The target is an AraC family transcriptional regulator from Gracilibacillus, possibly a single domain of it. Its binding site combines helices and strands rich in aromatic and aliphatic side chains with neighbouring loops. The binder is a nanobody, and both chains are numbered sequentially.

Target sequence: MKINLLTSIRTNNFNDDQMMEKIQSMWKEAYQSLEGKSDTVYGVYFDYASDFKGDYSIGVGIEDAEYGRIVIPDQSNYKVFKVASLEEEGILKTWQKIWRLEESGELERGYTVDFEKYLPSGEIEIHIALK

Starting nanobody: QVQLQESGGGLVQAGGSLRLSCAASGTISSINRMGWYRQAPGKEREFVATIRGEESTKYADSVKGRFTISRDNAKNTVYLQMNSLKPEDTAVYYCAVFFSFFYDPSSNSTYWGQGTQVTVSS

Backbone model:
């Protein structure tokens, strides 16, 4: 699968004082490009410098076999997490579960490309690359 | 920024129906969650119904089977069809759109409409 990024930013969860503003601006910019469209939307985490403590890039995109630059190989090993998409903070709570599983050793993350998948139905999944 | 405009409120007899509309202007898309809340005099604002995308919906127990939320994603408009109305449904109904980000729940952004009055007479 190939994803074309509409917008992207680079940040760090612990060391970027502007992280929240940059992520919010990224999504607002992407919403303009998505107006009136019913495509599946991807929130993509890529170019990890290390693990979750390091710098990474985040982008918003749609699948594009011709112009997509983010590549998710067909044989990729992923764990899929269903999000309670109608619950307050469902996305955050799912990431918190992922971080707990990683910290306990139950989830061995590969730190290649991870993504949130927003389906037209309103369902949301988080796909985590495994070692 | 996002602006929300509700319409369709009014006075109706018990057992009647109303359809509320909420048009959103500004930068939103179908992946944003939208919803309806209501506030009766002297009470806290309470959840009524919410929708994300085309089909993912949730309702408060007090309105299940009577109310239907729907969405026209091309027009960024959410609707609330209210059937079998009861006097206890009397409230100001508010439309909302929610922006939630994984990294900080305290930074969640919610935009509210000004509300529309629904009055159900017995």

All structures and outcomes here are computed, and none has been tested by experiment. Each mutant is built on the incumbent, the best design so far, and compared with it. Edited positions belong to the binder, and the residues they contact belong to the target.

Does changing E to A at position 54 and S to A at 56 leave binding unchanged? No, predicted binding goes up, and both edits stay. These CDR2 residues keep their backbone hydrogen bonds to P120 and S121, although 56 loses its side-chain bond. Backbone pairing seems to matter most here, but why trimming helps is unclear.

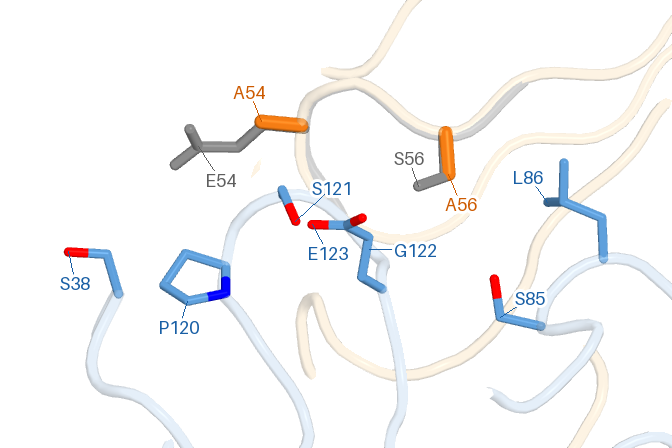
S56A and E54A near target L86, P120 and S121, with old side chains gray, new ones orange and target residues blue. The close-ups each come from a single predicted structure, whose polar contacts are dashed; only those that persist from model to model count as bonds in the text.

Would S to L at position 29, F to K at 99 and F to Y at 101 strengthen the grip? No, the modelled grip weakens sharply. Positions 29 and 99 lie against Y31 in the incumbent, and 101 against Q24 and W27. The mutant cannot be placed reliably, so it is only a guess that added polarity spoils this aromatic patch.

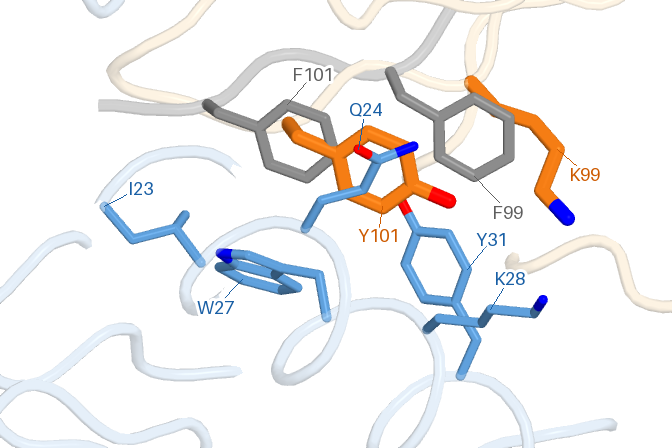
F101Y and F99K near target Q24, W27 and Y31.

Is a mutant with A to R at position 54, A to L at 56 and D to T at 104 expected to keep, gain or lose binding? It is likely to lose binding. The backbone bonds persist, leucine also reaches E123, and 104 remains peripheral. Binder Y103 loses its hydrogen bond to N13, which may contribute.

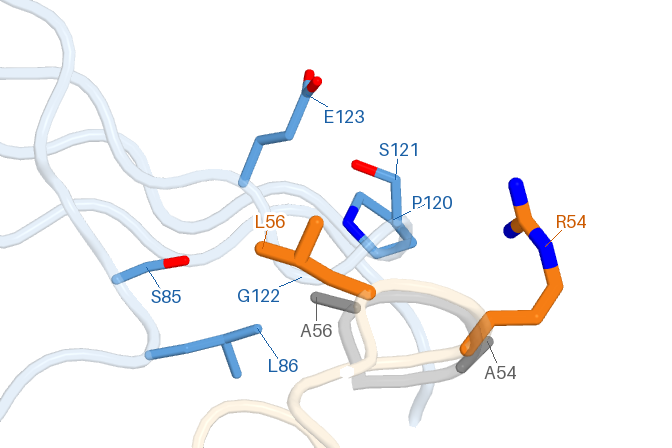
A56L and A54R near target L86, P120 and E123.

What happens to complex formation with S to G at position 30, A to I at 56 and S to D at 100? It is predicted to be disfavoured. Isoleucine finds no new partners, and 30 and 100 only graze the target. Nearby CDR1 residues lose contacts with target Y31 and Q32, perhaps because glycine loosens the loop.

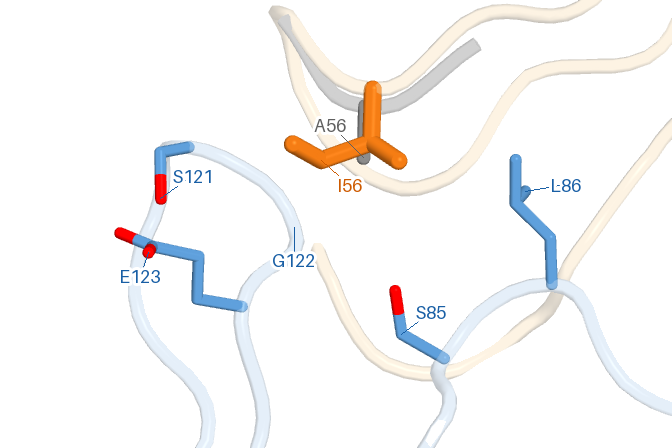
A56I near target L86, S121 and G122.

How do S to D at position 100 and P to Y at 105 alter the interaction? They leave the predicted interaction about the same, so the incumbent stands. In CDR3, tyrosine takes over proline's contact with L92, and 100 still only brushes I91.

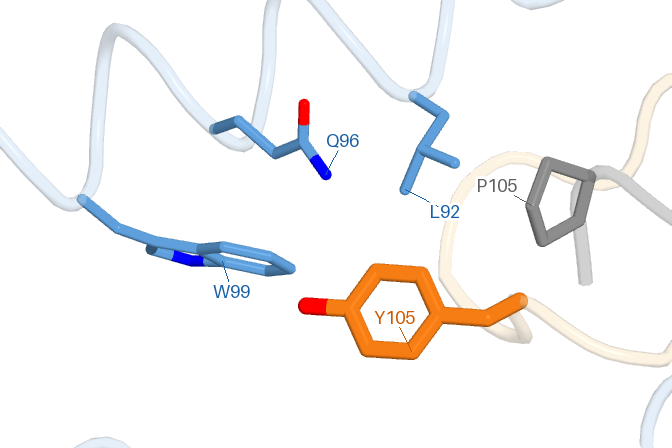
P105Y near target L92, Q96 and W99, with the old binder laid onto the new pose.

Would S to L at position 29, Y to F at 103 and D to V at 104 raise or lower binding? Raise it, the prediction says, and all three carry forward. Leucine adds L34 to its Y31 contact. Position 103 gives up a hydrogen bond to N13 and settles among M19, Y45, W95 and W99, while valine rests on M20 and I23, closer than aspartate came. Nonpolar side chains plausibly suit these greasy surfaces, though the credit is shared.

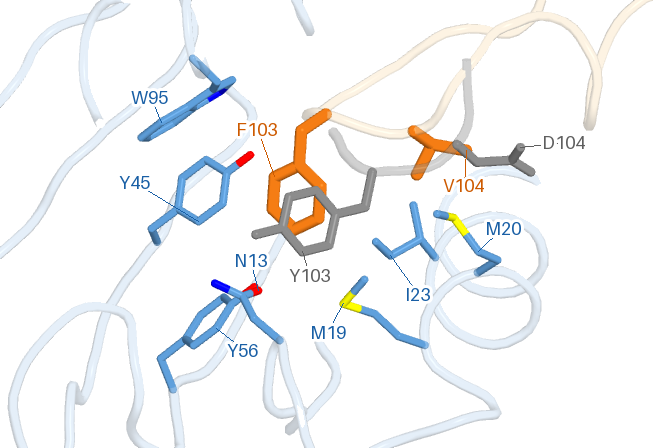
Y103F and D104V near target M19, M20, I23, Y45 and W95.

Does S to D at position 100, on its own, leave binding unchanged? No, computed binding rises, and the edit is kept. Both residues merely skim I91, so the contacts do not explain the gain.

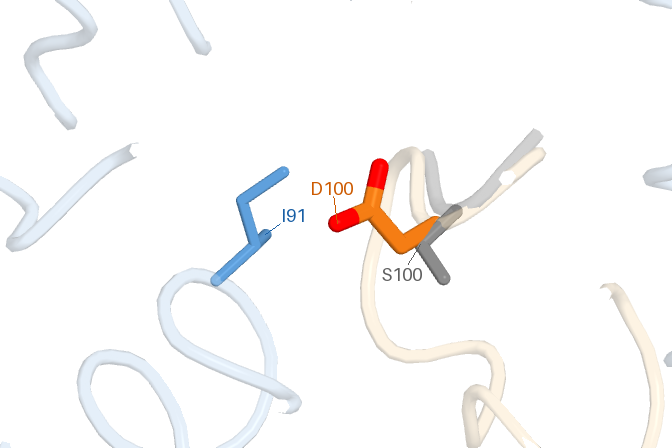
S100D beside target I91.

Would F to G at position 102 and P to Y at 105 tighten the hold? Yes, the hold is predicted to strengthen, and this mutant becomes the incumbent. Glycine abandons extensive packing, including W27, Y45 and I58, and a backbone bond to E116, but keeps the one to Y118. Position 105 moves from M20 to E89. Glycine may let CDR3 sit with less strain, though neither edit is tested alone.

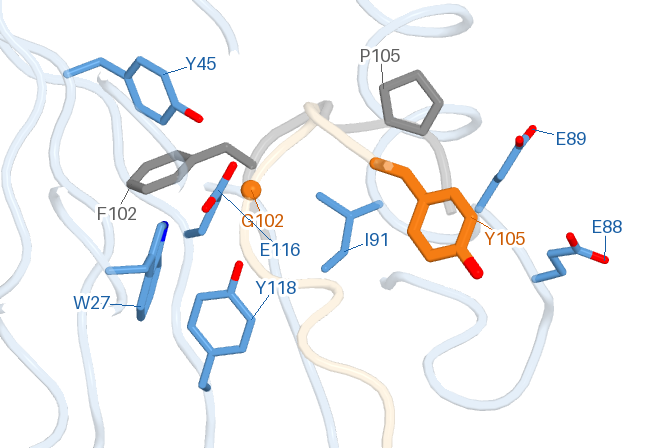
F102G and P105Y near target W27, Y45, E89 and Y118.

Should R to K at position 52 with G to R at 102 keep, gain or lose binding? A large loss is predicted. Lysine retains arginine's packing but lacks its hydrogen bond to the S85 backbone. The new arginine at 102 bonds to N13 and Y56 and lies against Y45 and W95, apparently displacing binder F103 with a charged group.

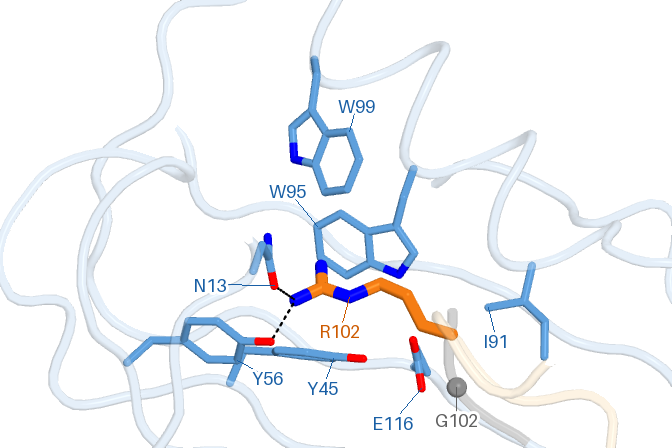
G102R near target N13, Y45, Y56 and W95.

How does the complex fare with G to N at position 53 and F to Y at both 99 and 101? Its formation is predicted to be strongly disfavoured. The tyrosines keep the same aromatic partners. Asparagine bonds to the P120 and S121 backbone, where glycine had little contact, but binder positions 54 and 55 lose their own bonds there. That disrupted pairing may be the cost.

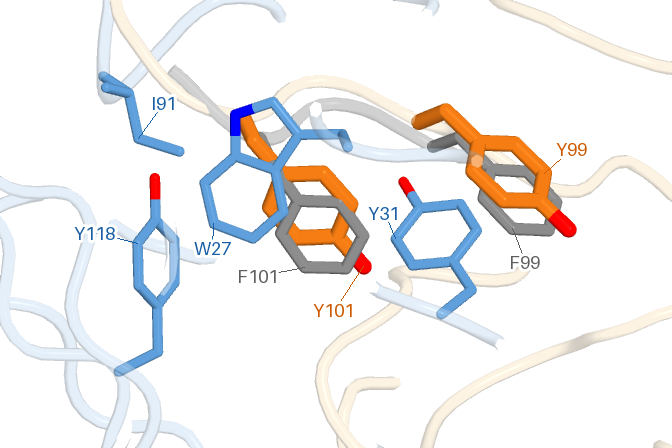
F101Y and F99Y near target W27, Y31 and Y118.

What does S to N at position 106 do to the interaction? The modelled interaction is essentially unaltered, and the edit is dropped. Asparagine bonds to Q24, which serine hardly reaches, but such a bond may simply replace one to water.

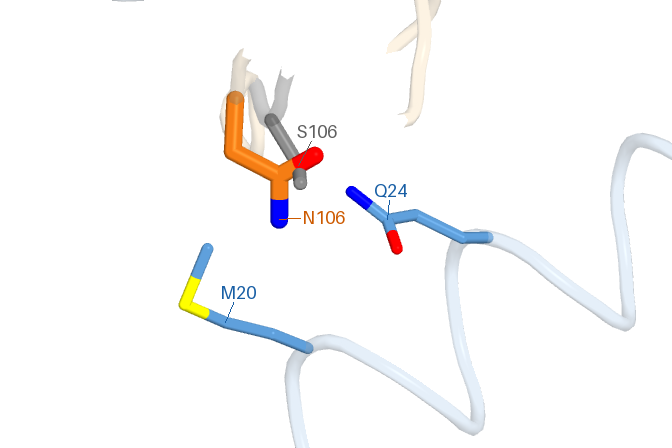
S106N near target M20 and Q24.

Would R to K at position 52 and K to R at 58 push binding up or down? Far down, by prediction. Position 52 loses its S85 bond and G122 contact. Position 58 trades L86 packing and a salt bridge with E87 for a bond to the L86 backbone, and binder A56 unpairs from S121. The charges are conserved, so side-chain shape probably matters.

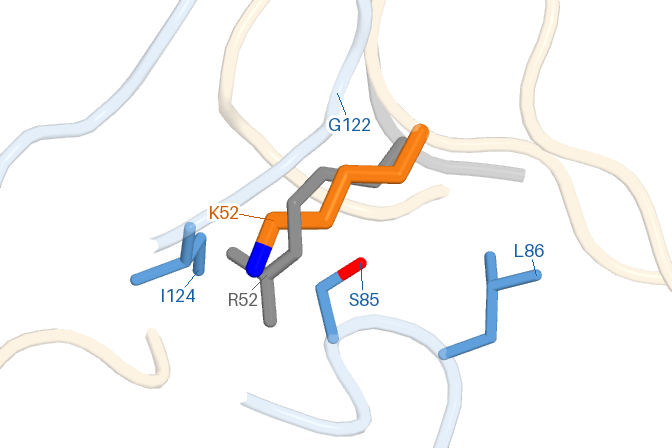
R52K near target S85, G122 and I124.

Is binding unchanged by F to Q at position 101 and G to F at 102? No, predicted binding falls. Glutamine keeps W27 and Y118 but loses Y31, while 102 exchanges its Y118 backbone bond for packing on Y45. An aromatic patch is likely served better by a ring than by an amide.

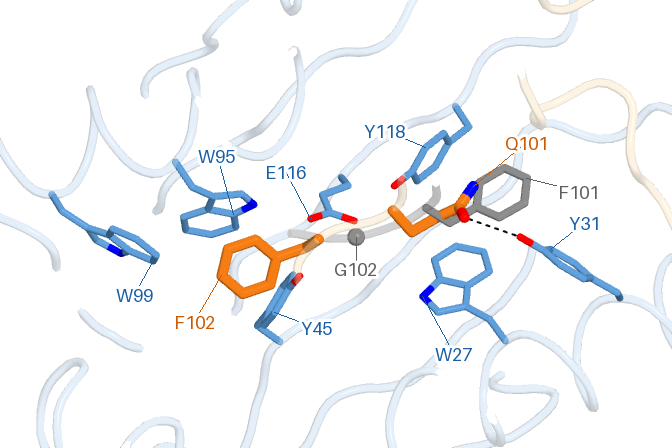
G102F and F101Q near target W27, Y31, Y45 and Y118.

Would R to T at position 52 firm up the grip? No, the computed grip is much weaker. Threonine touches L86 but loses S85, G122 and I124, and the backbone bonds at binder positions 54 and 55 vanish. This lone edit suggests that arginine's reach and hydrogen bonding anchor CDR2.

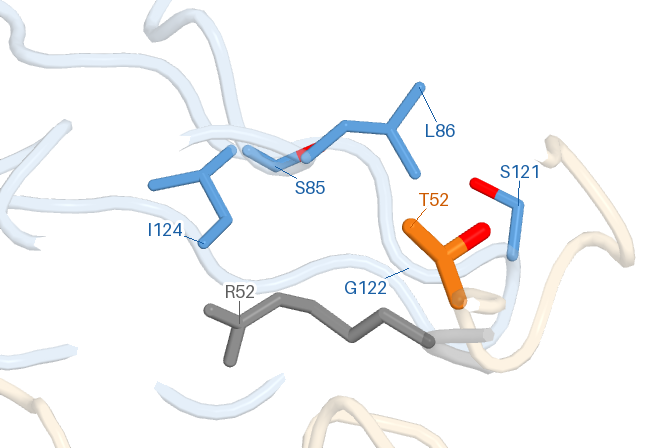
R52T near target S85, L86, G122 and I124.

Is binding kept, gained or lost with R to T at position 33, E to D at 55 and F to K at 103? Lost, most likely. Threonine withdraws from L86, while 55 keeps its backbone bond. Lysine bonds to Y45 and Y56 but leaves M19, I23 and L92, placing a charge in a largely nonpolar pocket. Binder R52 also loses S85, so several causes are possible.

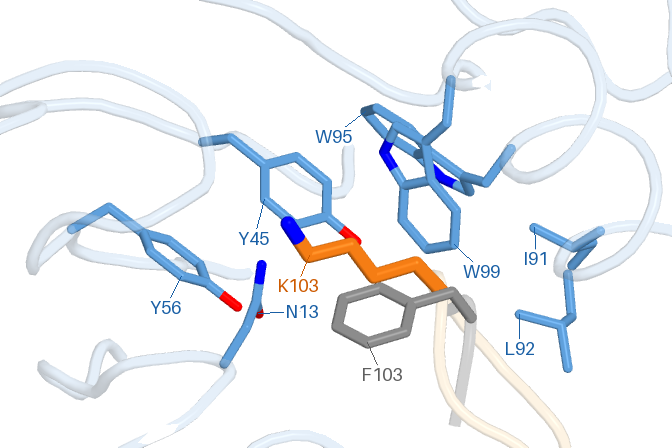
F103K near target Y45, Y56, L92 and W95.

What follows for the complex from A to V at position 56, F to W at 99 and V to A at 104? Its formation is predicted to be less favourable. All three keep their partners, adding E123, K28 and a backbone bond to Q24 respectively, while binder K58 slips off L86. The contacts offer no clear explanation.

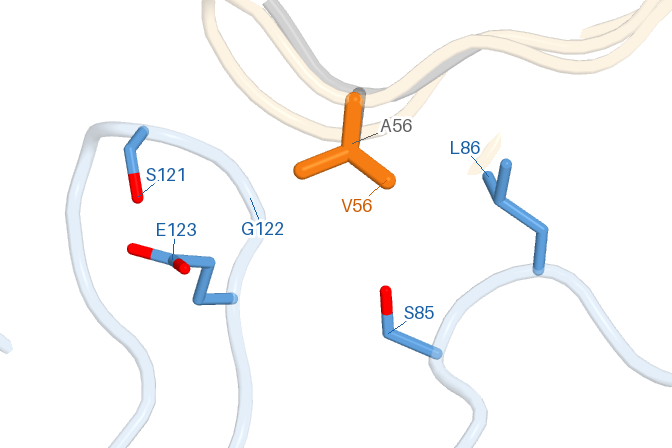
A56V near target L86, G122 and E123.

How do A to E at position 54 and G to F at 102 affect the interaction? The predicted interaction is diminished. Glutamate keeps the P120 backbone bond and adds packing there. Phenylalanine regains broad contact, including M26, W27 and Y45, while binder F103 loses L92. More contact need not mean a better fit, though either reversion could be responsible.

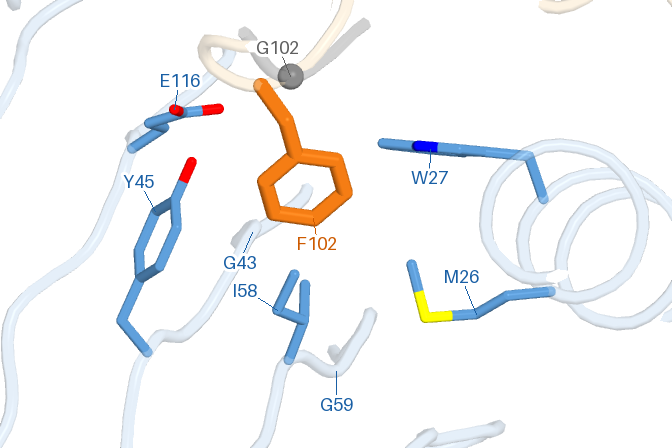
G102F near target M26, W27, Y45 and I58.

The best design overall carries S29L, E54A, S56A, S100D, F102G, Y103F, D104V and P105Y. It is predicted to bind far better than the start, with a confidently modelled interface.

Final nanobody: QVQLQESGGGLVQAGGSLRLSCAASGTILSINRMGWYRQAPGKEREFVATIRGAEATKYADSVKGRFTISRDNAKNTVYLQMNSLKPEDTAVYYCAVFFDFGFVYSSNSTYWGQGTQVTVSS

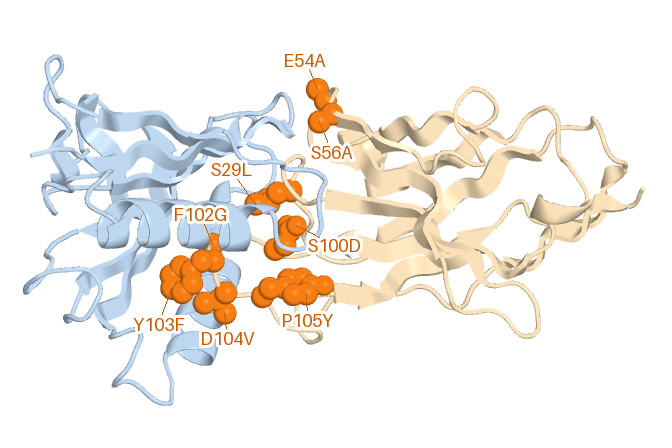
The whole final complex, with the target pale blue, the binder pale orange and side chains that differ from the start as orange spheres.

For this target, the predictions favour a CDR2 whose positions 54 to 56 pair backbone to backbone with target P120 and S121, alongside binder R52 bonding to S85 and K58 bridging to E87. Arginine at 52 is the clearest requirement, since every replacement comes with a large predicted loss. Elsewhere they favour nonpolar side chains: L29, F99 and F101 around target Y31, F103 in the pocket by Y45 and W95, and V104 on M20 and I23. Aspartate at 100 helps in the later design, for reasons unseen.

On the weaker evidence of combined edits, the predictions favour keeping binder positions 53, 54, 56 and 102 small, and avoiding polar replacements at 99 and 101 or positive charges at 102 and 103. An extra hydrogen bond or a wider contact patch does not by itself promise better predicted binding.